# Replacements in a minibinder against a Chitinophagaceae O-methyltransferase

The target is an O-methyltransferase from a Chitinophagaceae bacterium.

Target sequence: MLPSLTETWDLVFMDADKTAYLDYFNMVFPFVRSGGYILADNVFFHGQVFTTELKGKNAKAIAQFNREIAQRQDVEVIMVPLRDGLSVIKKLK

Starting binder: MSEEERELARAEEIARVFRALHDELRRELGRPVNIKIIIFASEKILEEVLKSAVEGDIVKVHYN

Modelled complex:
Amino acid sequence: MLPSLTETWDLVFMDADKTAYLDYFNMVFPFVRSGGYILADNVFFHGQVFTTELKGKNAKAIAQFNREIAQRQDVEVIMVPLRDGLSVIKKLK
Amino acid sequence: MSEEERELARAEEIARVFRALHDELRRELGRPVNIKIIIFASEKILEEVLKSAVEGDIVKVHYN
């Protein structure tokens, strides 16, 4: 049956395994309404994403997630400095 | 501050951002908000975020 019958999301919150963030984003994004939001928690990962030497797979995965989201042209992103960071991602189209 | 107190404070700050977006979306859309939550382990964050949902909202939670 067509997905459009059951799932279109206005507001998504993610606080999952950091190595899976990009996978979950890619799985949910097609089902988010244009103008809807995705919030991703802990995107600064104790500040490690701002260093030139990324340590651990969680820090590397979050840095990759942040970079890939920032490069997309179909979103608007504001990273809020709440403790370990919260990314507010608006779907534009 | 204990680790538990730190986690609750973080959950409450996240929930405040979530609530602000939820309330703006509800106002903008003029209908209940469709909410998807993808969460691995943090029941405290889930509990605090869910407090923003109001009557009529559709909420789906994906544990993984």
């Amino acid at each position: 049956m067509l997905p459009s019958l059951t799932e279109t999301w206005d507001l998504v919150f993610m606080d999952a395994d950091k190595t899976a963030y990009l996978d979950y984003f890619n799985m949910v994004f097609p089902f988010v309404r244009s103008g809807g939001y995705i919030l991703a928690d802990n995107v600064f990962f104790h500040g490690q994403v701002f260093t030139t030497e990324l340590k651990g797979k969680n820090a590397k995965a979050i840095a990759q997630f942040n970079r890939e989201i920032a490069q997309r042209q179909d979103v608007e992103v504001i990273m809020v400095p709440l403790r370990d960071g919260l990314s507010v991602i608006k779907k534009l189209k | 501050m204990s680790e538990e107190e730190r986690e609750l404070a973080r959950a409450e700050e996240i929930a405040r951002v979530f609530r602000a977006l939820h309330d703006e979306l509800r106002r903008e859309l003029g209908r209940p908000v469709n909410i998807k939550i993808i969460i691995f382990a943090s029941e405290k964050i889930l509990e605090e975020v869910l407090k923003s949902a109001v009557e009529g909202d559709i909420v789906k939670v994906h544990y993984n």

Every structure and outcome here is a computed prediction, with nothing measured in a lab.

## H22M

Suppose we introduce H22M. Is binding predicted to drop? No, it is predicted to stay level. Histidine in the binder's first helix only grazes target L11, whereas methionine packs against it. Binder L21 and L25 lose their contacts with that same leucine, so the changes may cancel. The starting design remains our baseline.

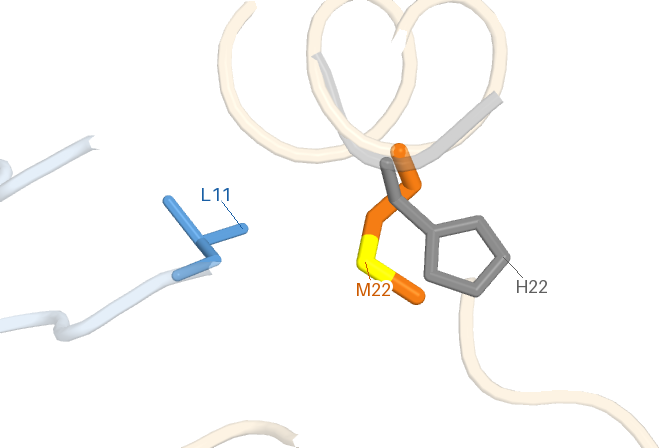
H22M beside target L11, with the old side chain gray, the new one orange and the target blue. Dashes in these pictures mark polar contacts in a single prediction; the description keeps to bonds found in a majority of the models.

## L29E, K36Q and I39V

Would you class L29E with K36Q and I39V as affinity-enhancing, affinity-reducing or neutral? Affinity-reducing, by prediction, so the baseline stands. In the first helix, E29 gains a salt bridge to target R33 but loses leucine's packing on target D10, whose negative charge may repel it. Both first-strand replacements keep their contacts, which points toward L29E without isolating it.

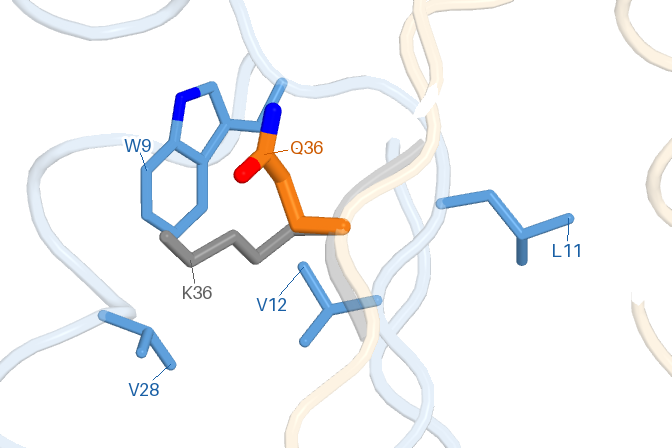
K36Q with target W9, L11, V12 and V28.

## I45H

Is I45H tolerated without loss of affinity? Yes, and predicted affinity even improves. Isoleucine in the second helix rests on target F13, while histidine finds no lasting partner. Binder R6 and F40 pick up packing on target R83 and D15 respectively, and binder F18 leaves target L39. The binder may settle more favorably, though the contacts offer no clear explanation. This mutant becomes the baseline.

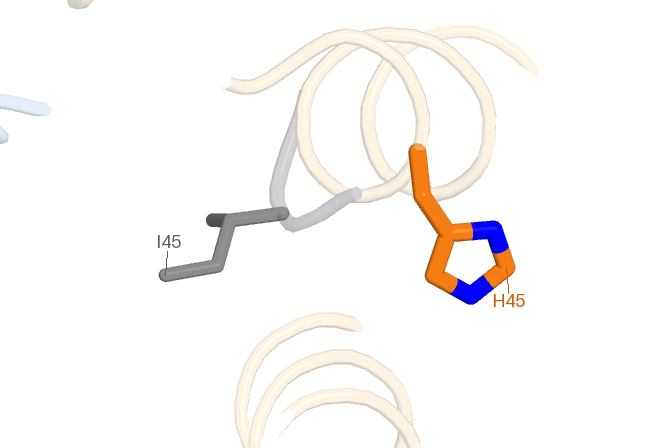
I45H, with the old binder laid onto the new pose.

## L29I, K36R and I37A

A quick check on L29I, K36R and I37A: gain, loss or wash? A large predicted loss, and none is kept. I29 scarcely reaches target D10 and R33. On the first strand, R36 loses target V12, and the short A37 gives up most of its contact with target F13. Thinner packing at all three sites is a plausible cause.

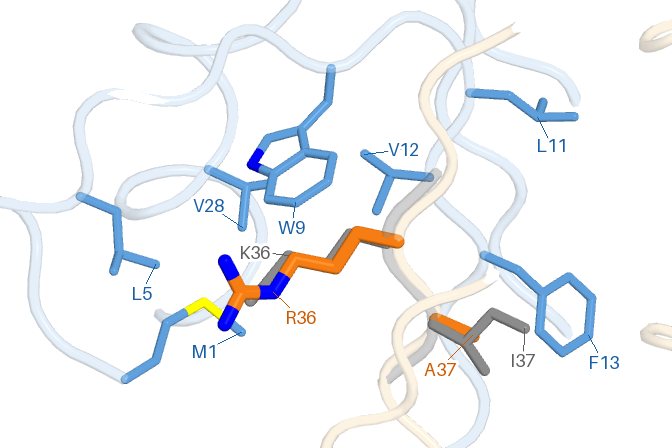
K36R and I37A near target W9, V12 and F13.

## N34H, I35T and K60R

What's the binding verdict on N34H, I35T and K60R? Unfavorable: much weaker predicted binding, leaving the baseline unchanged. These strand positions keep their contacts: H34 still pairs with the backbone of target D10 and L11, T35 brushes target W9 and L11, and R60 lies against W9. Perhaps polar threonine destabilizes the binder's strand, but the contacts cannot show that.

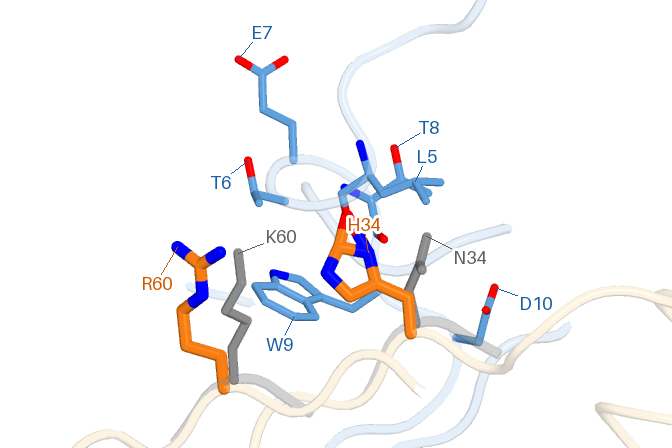
N34H and K60R with target E7, T8, W9 and D10.

## K36L

If we make K36L, is binding predicted to fall? No, it should hold steady. Leucine preserves the first strand's backbone hydrogen bonds to target L11 and F13 and its packing on W9 and V12, and adds target V28. Lysine's hydrocarbon stem therefore seems to matter more than its charge. The baseline keeps K36.

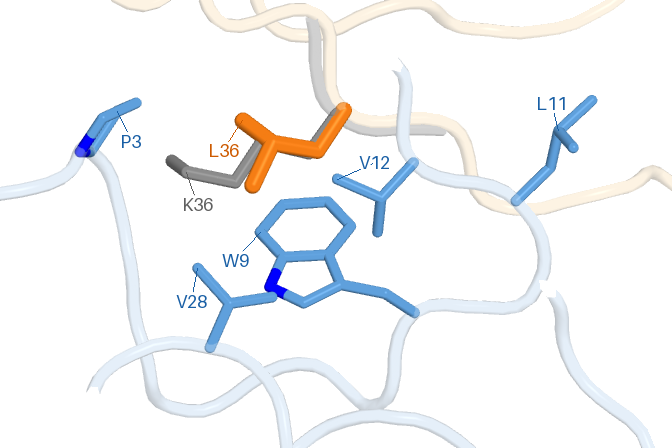
K36L among target W9, V12 and V28.

## N34R

Does N34R enhance affinity, reduce it or leave it alone? It is predicted to be neutral and is not adopted here. Like asparagine, arginine at the start of the first strand lies against target W9 and hydrogen-bonds to target T8, D10 and L11. Much of that bonding uses the backbone, which probably explains the tolerance.

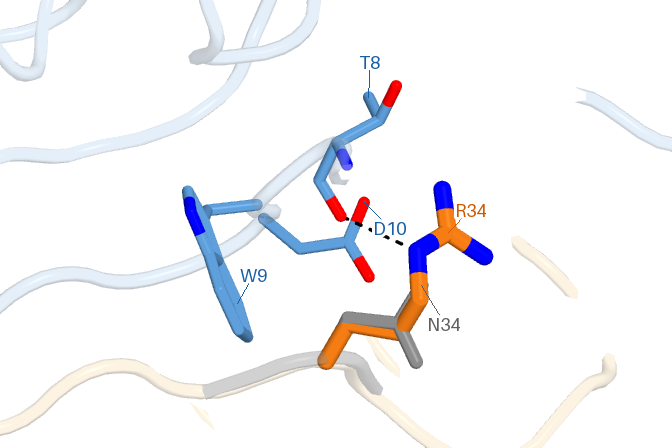
N34R beside target T8, W9 and D10.

## H22I, I35W and N64Y

Can the binder take H22I, I35W and N64Y without losing affinity? No, predicted affinity falls sharply, and the mutant is dropped. I22 and W35 both press on target L11, previously just grazed from these positions, while binder L21 loses it, suggesting crowding. At the binder's tail, Y64 packs against target Y24 but gives up asparagine's hydrogen bond to it. Either change could contribute.

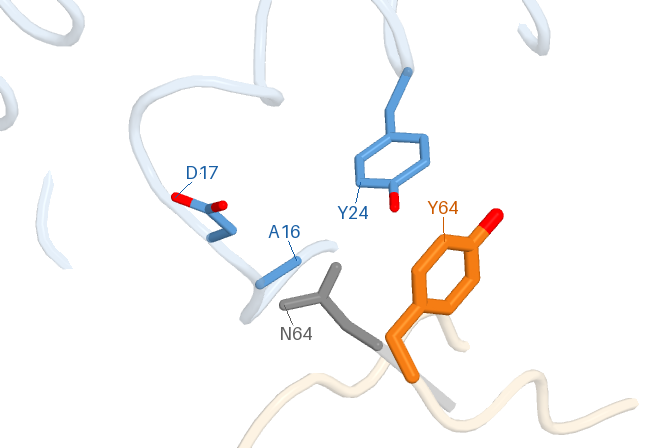
N64Y with target A16, D17 and Y24.

## R10A, L29I and K60E

Gain, loss or wash for R10A, L29I and K60E? A predicted loss, so the baseline holds. Alanine in the first helix removes a salt bridge to target D41, packing on D84 and a hydrogen bond to the G85 backbone. I29 again pulls away from target D10 and R33, while E60 retains target W9. The arginine's loss is conspicuous, but this mutant cannot assign blame.

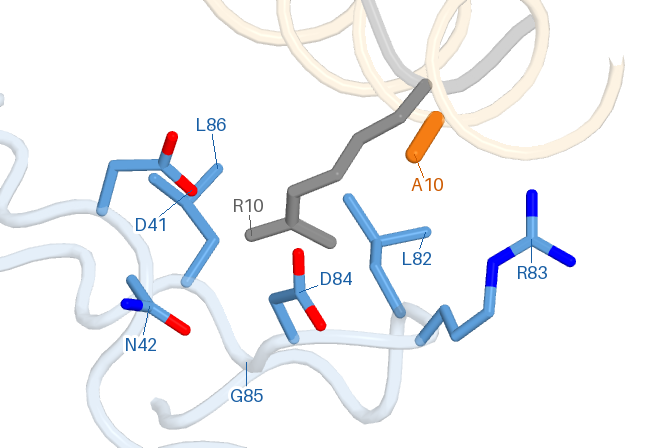
R10A near target D41, R83, D84 and G85.

## I38F

How does binding fare with I38F? No real change is predicted. Phenylalanine keeps the first strand's backbone bonds to target F13 and D15 and its packing on M14 and Y24, and also reaches target V12 and V28. Binder H62 loses target Y24, possibly offsetting the added packing. I38 stays.

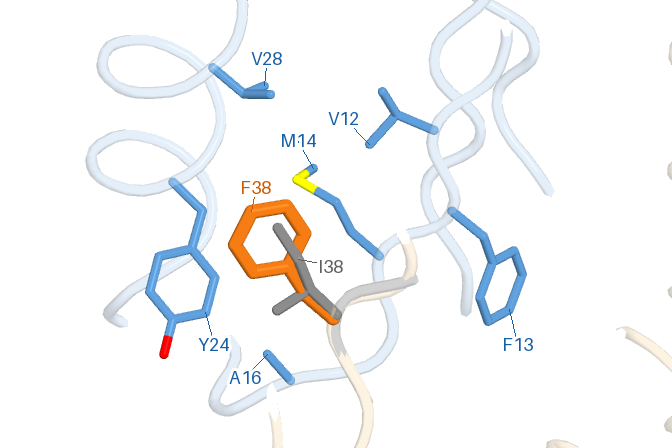
I38F among target V12, M14, Y24 and V28.

## R10N, R31Q and N64T

Assume R10N, R31Q and N64T arrive together. Is binding predicted to weaken? No, it stays about level, and the baseline is retained. N10 gives up target D41, D84 and G85, loop residue Q31 loses the salt bridge to target D10, and T64 packs on target Y24 without a hydrogen bond. These polar contacts appear dispensable, although removing R31 may also relieve repulsion from target R33.

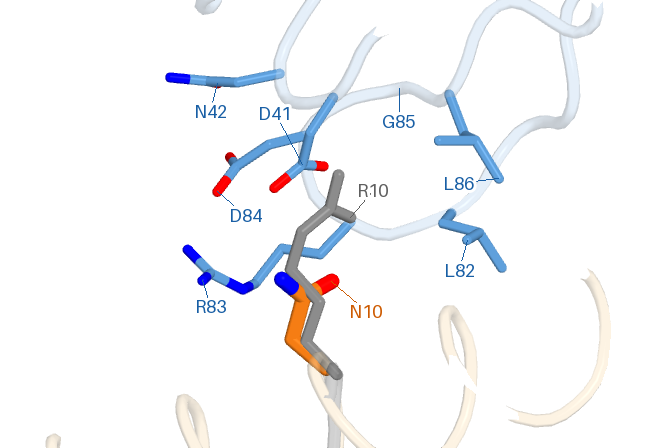
R10N near target D41, L82, R83 and D84.

## H22M, N34R and F40P

Is the combination of H22M, N34R and F40P enhancing, reducing or neutral? Affinity-enhancing, by prediction, and all three join I45H in the baseline. M22 closes onto target L11, and R34 keeps asparagine's contacts. In the loop after the first strand, proline still touches target D15 but loses the backbone hydrogen bond to it, along with packing on target A16 and D17.

Elsewhere, binder F18 regains target L39 and binder K36 reaches target V28. Proline may stiffen the loop helpfully. H22M and N34R are each neutral alone, but F40P is never tested alone, so credit belongs to the combination.

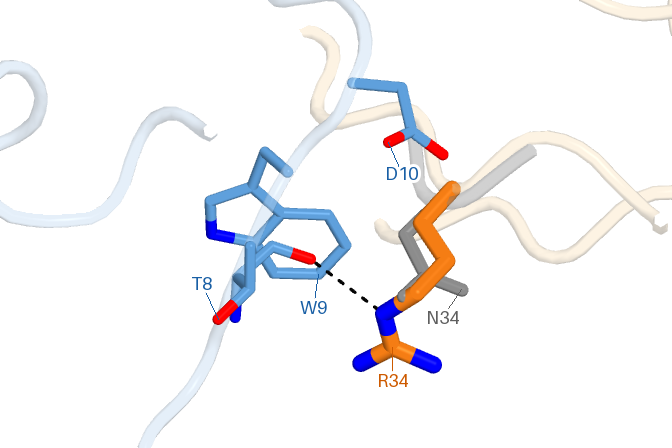
N34R with target T8, W9 and D10.

## H62Q

Is H62Q tolerated? Yes, with predicted affinity essentially unchanged. Histidine on the second strand rests against target Y24, which glutamine only skims. That contact seems to contribute little, perhaps because binder I38 also covers this tyrosine. The baseline keeps H62.

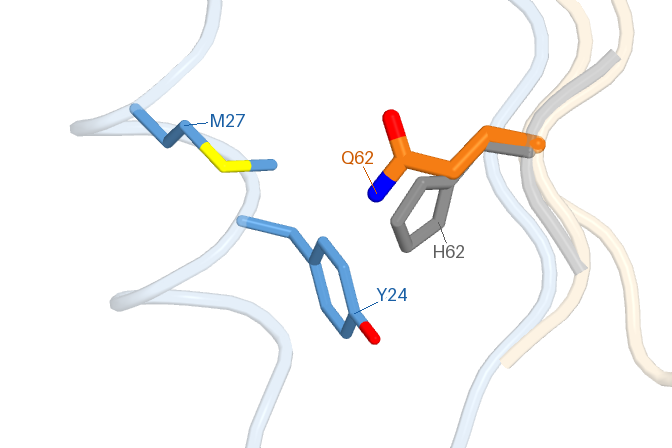
H62Q beside target Y24 and M27.

## K36L, I37L and I39R

Do K36L, I37L and I39R add up to a gain, a loss or a wash? A large predicted loss, and none carries forward. Along the first strand, L36 lacks lysine's contact with target V28, while L37 and R39 gain packing on target F13 and A16. However, binder M22 and L25 lose target L11, and binder L29 loses target D10. The altered strand may be displacing the first helix.

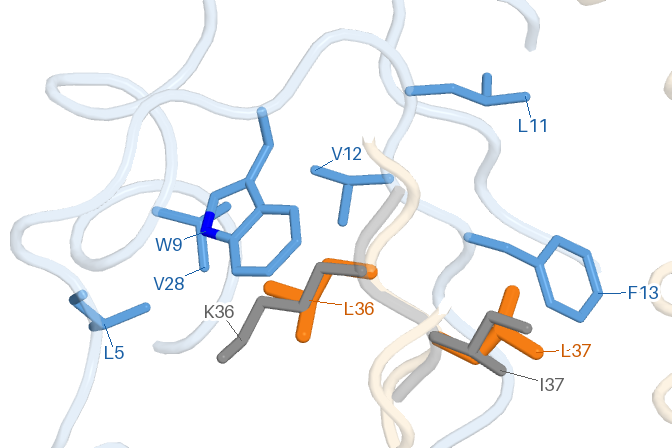
K36L and I37L near target W9, V12, F13 and V28.

## P32K, R34N and H45I

What's the verdict on P32K, R34N and H45I? Unfavorable: predicted binding is far weaker, so the baseline stands. Loop position 32 still hardly meets target D10, and N34 matches arginine's contacts. I45 recovers target F13, but binder F18, L25 and L29 each lose some packing. This fits the earlier preference for H45, though removing proline could also loosen the loop.

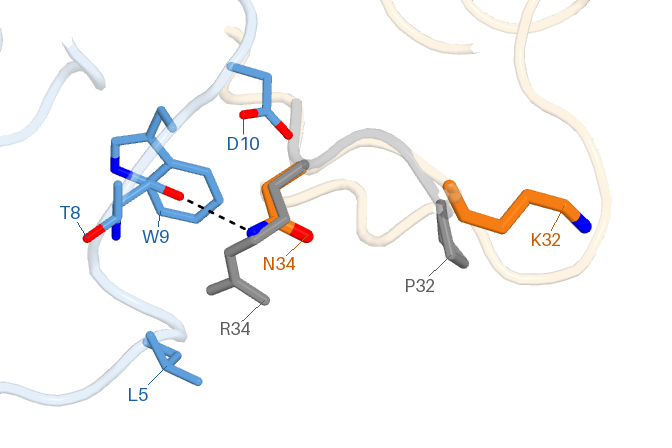
R34N and P32K with target T8, W9 and D10.

## E13N, R31Q and I39V

Suppose we try E13N, R31Q and I39V. Is binding predicted to drop? Yes, and the mutant is set aside. N13 in the first helix still lies on target L82, and V39 remains marginal at target D15. Q31 loses the salt bridge to target D10, and binder L25 leaves target L11. Since R31Q also appears in a neutral mutant, the broken bridge is an incomplete explanation.

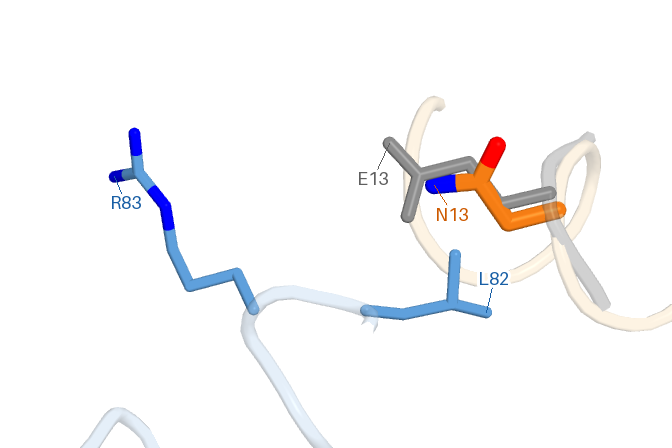
E13N beside target L82 and R83.

## L29H, I35N and H62Y

How would you classify L29H, I35N and H62Y together? Strongly affinity-reducing in the prediction, so none is kept. H29 hydrogen-bonds to target R33 but leaves D10, and Y62 moves from target Y24 to L2 and P3. N35 trades packing on target L11 for the backbone pairing normally made by binder residue 34, suggesting that the strand slips out of register.

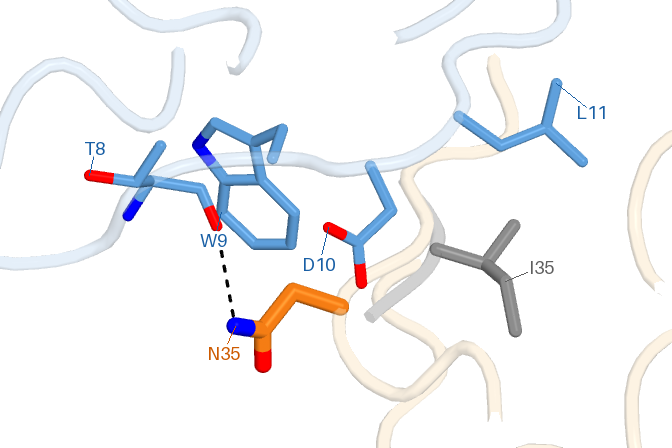
I35N with target T8, W9, D10 and L11.

## R31Y, I37F and I38A

Does affinity survive R31Y, I37F and I38A intact? No, it is predicted to decline, and the baseline remains. Y31 forfeits the salt bridge to target D10, while F37 sits more closely against target F13. A38 keeps isoleucine's partners, including target M14 and Y24, but offers less surface. Binder F18, I35 and K36 also lose packing, so a looser overall fit may be responsible.

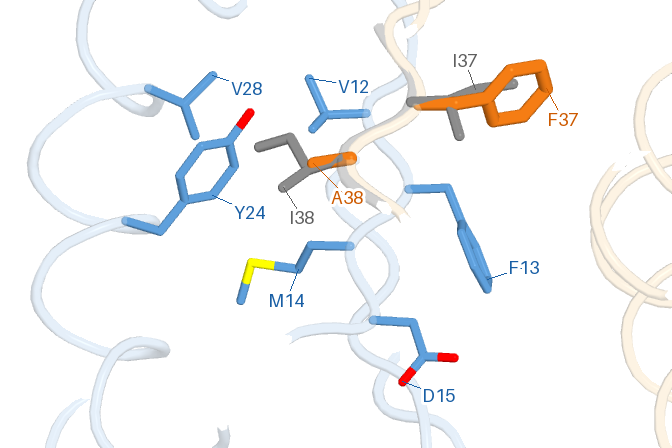
I38A and I37F near target F13, M14 and Y24.

## What this target wants from a binder

The best design carries H22M, N34R, F40P and I45H. It is predicted to bind far better than the start, with a confidently modelled interface.

Final binder: MSEEERELARAEEIARVFRALMDELRRELGRPVRIKIIIPASEKHLEEVLKSAVEGDIVKVHYN

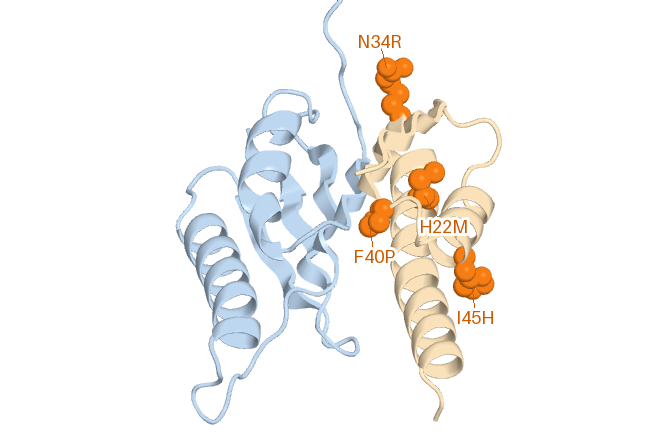
The final complex, with the target pale blue, the binder pale orange and side chains that differ from the start as orange spheres.

The predictions favor a binder strand whose positions 34, 36 and 38 pair with the target backbone from D10 to D15. Their side chains have some freedom: asparagine or arginine at 34, lysine or leucine at 36, and isoleucine or phenylalanine at 38. Isoleucine is the safer choice at binder positions 35 and 37, since every mutant altering either fares worse, though always with other replacements present.

Alongside the strand, the predictions favor a hydrophobic helix face, with binder I14, F18, L21, M22 and L25 covering target L11, F13, Y37 and L39. Binder L29 also looks worth keeping against target D10 and R33, again on evidence from combined replacements. Histidine is favored over isoleucine at 45, and proline at 40 is favored in company with M22 and R34.

The salt bridges from binder R10 and R31 appear more negotiable, and extra packing alone brings no assured gain. Above all, the predictions advise against changes that shift the strand's register or lift the helix away from target D10 and L11.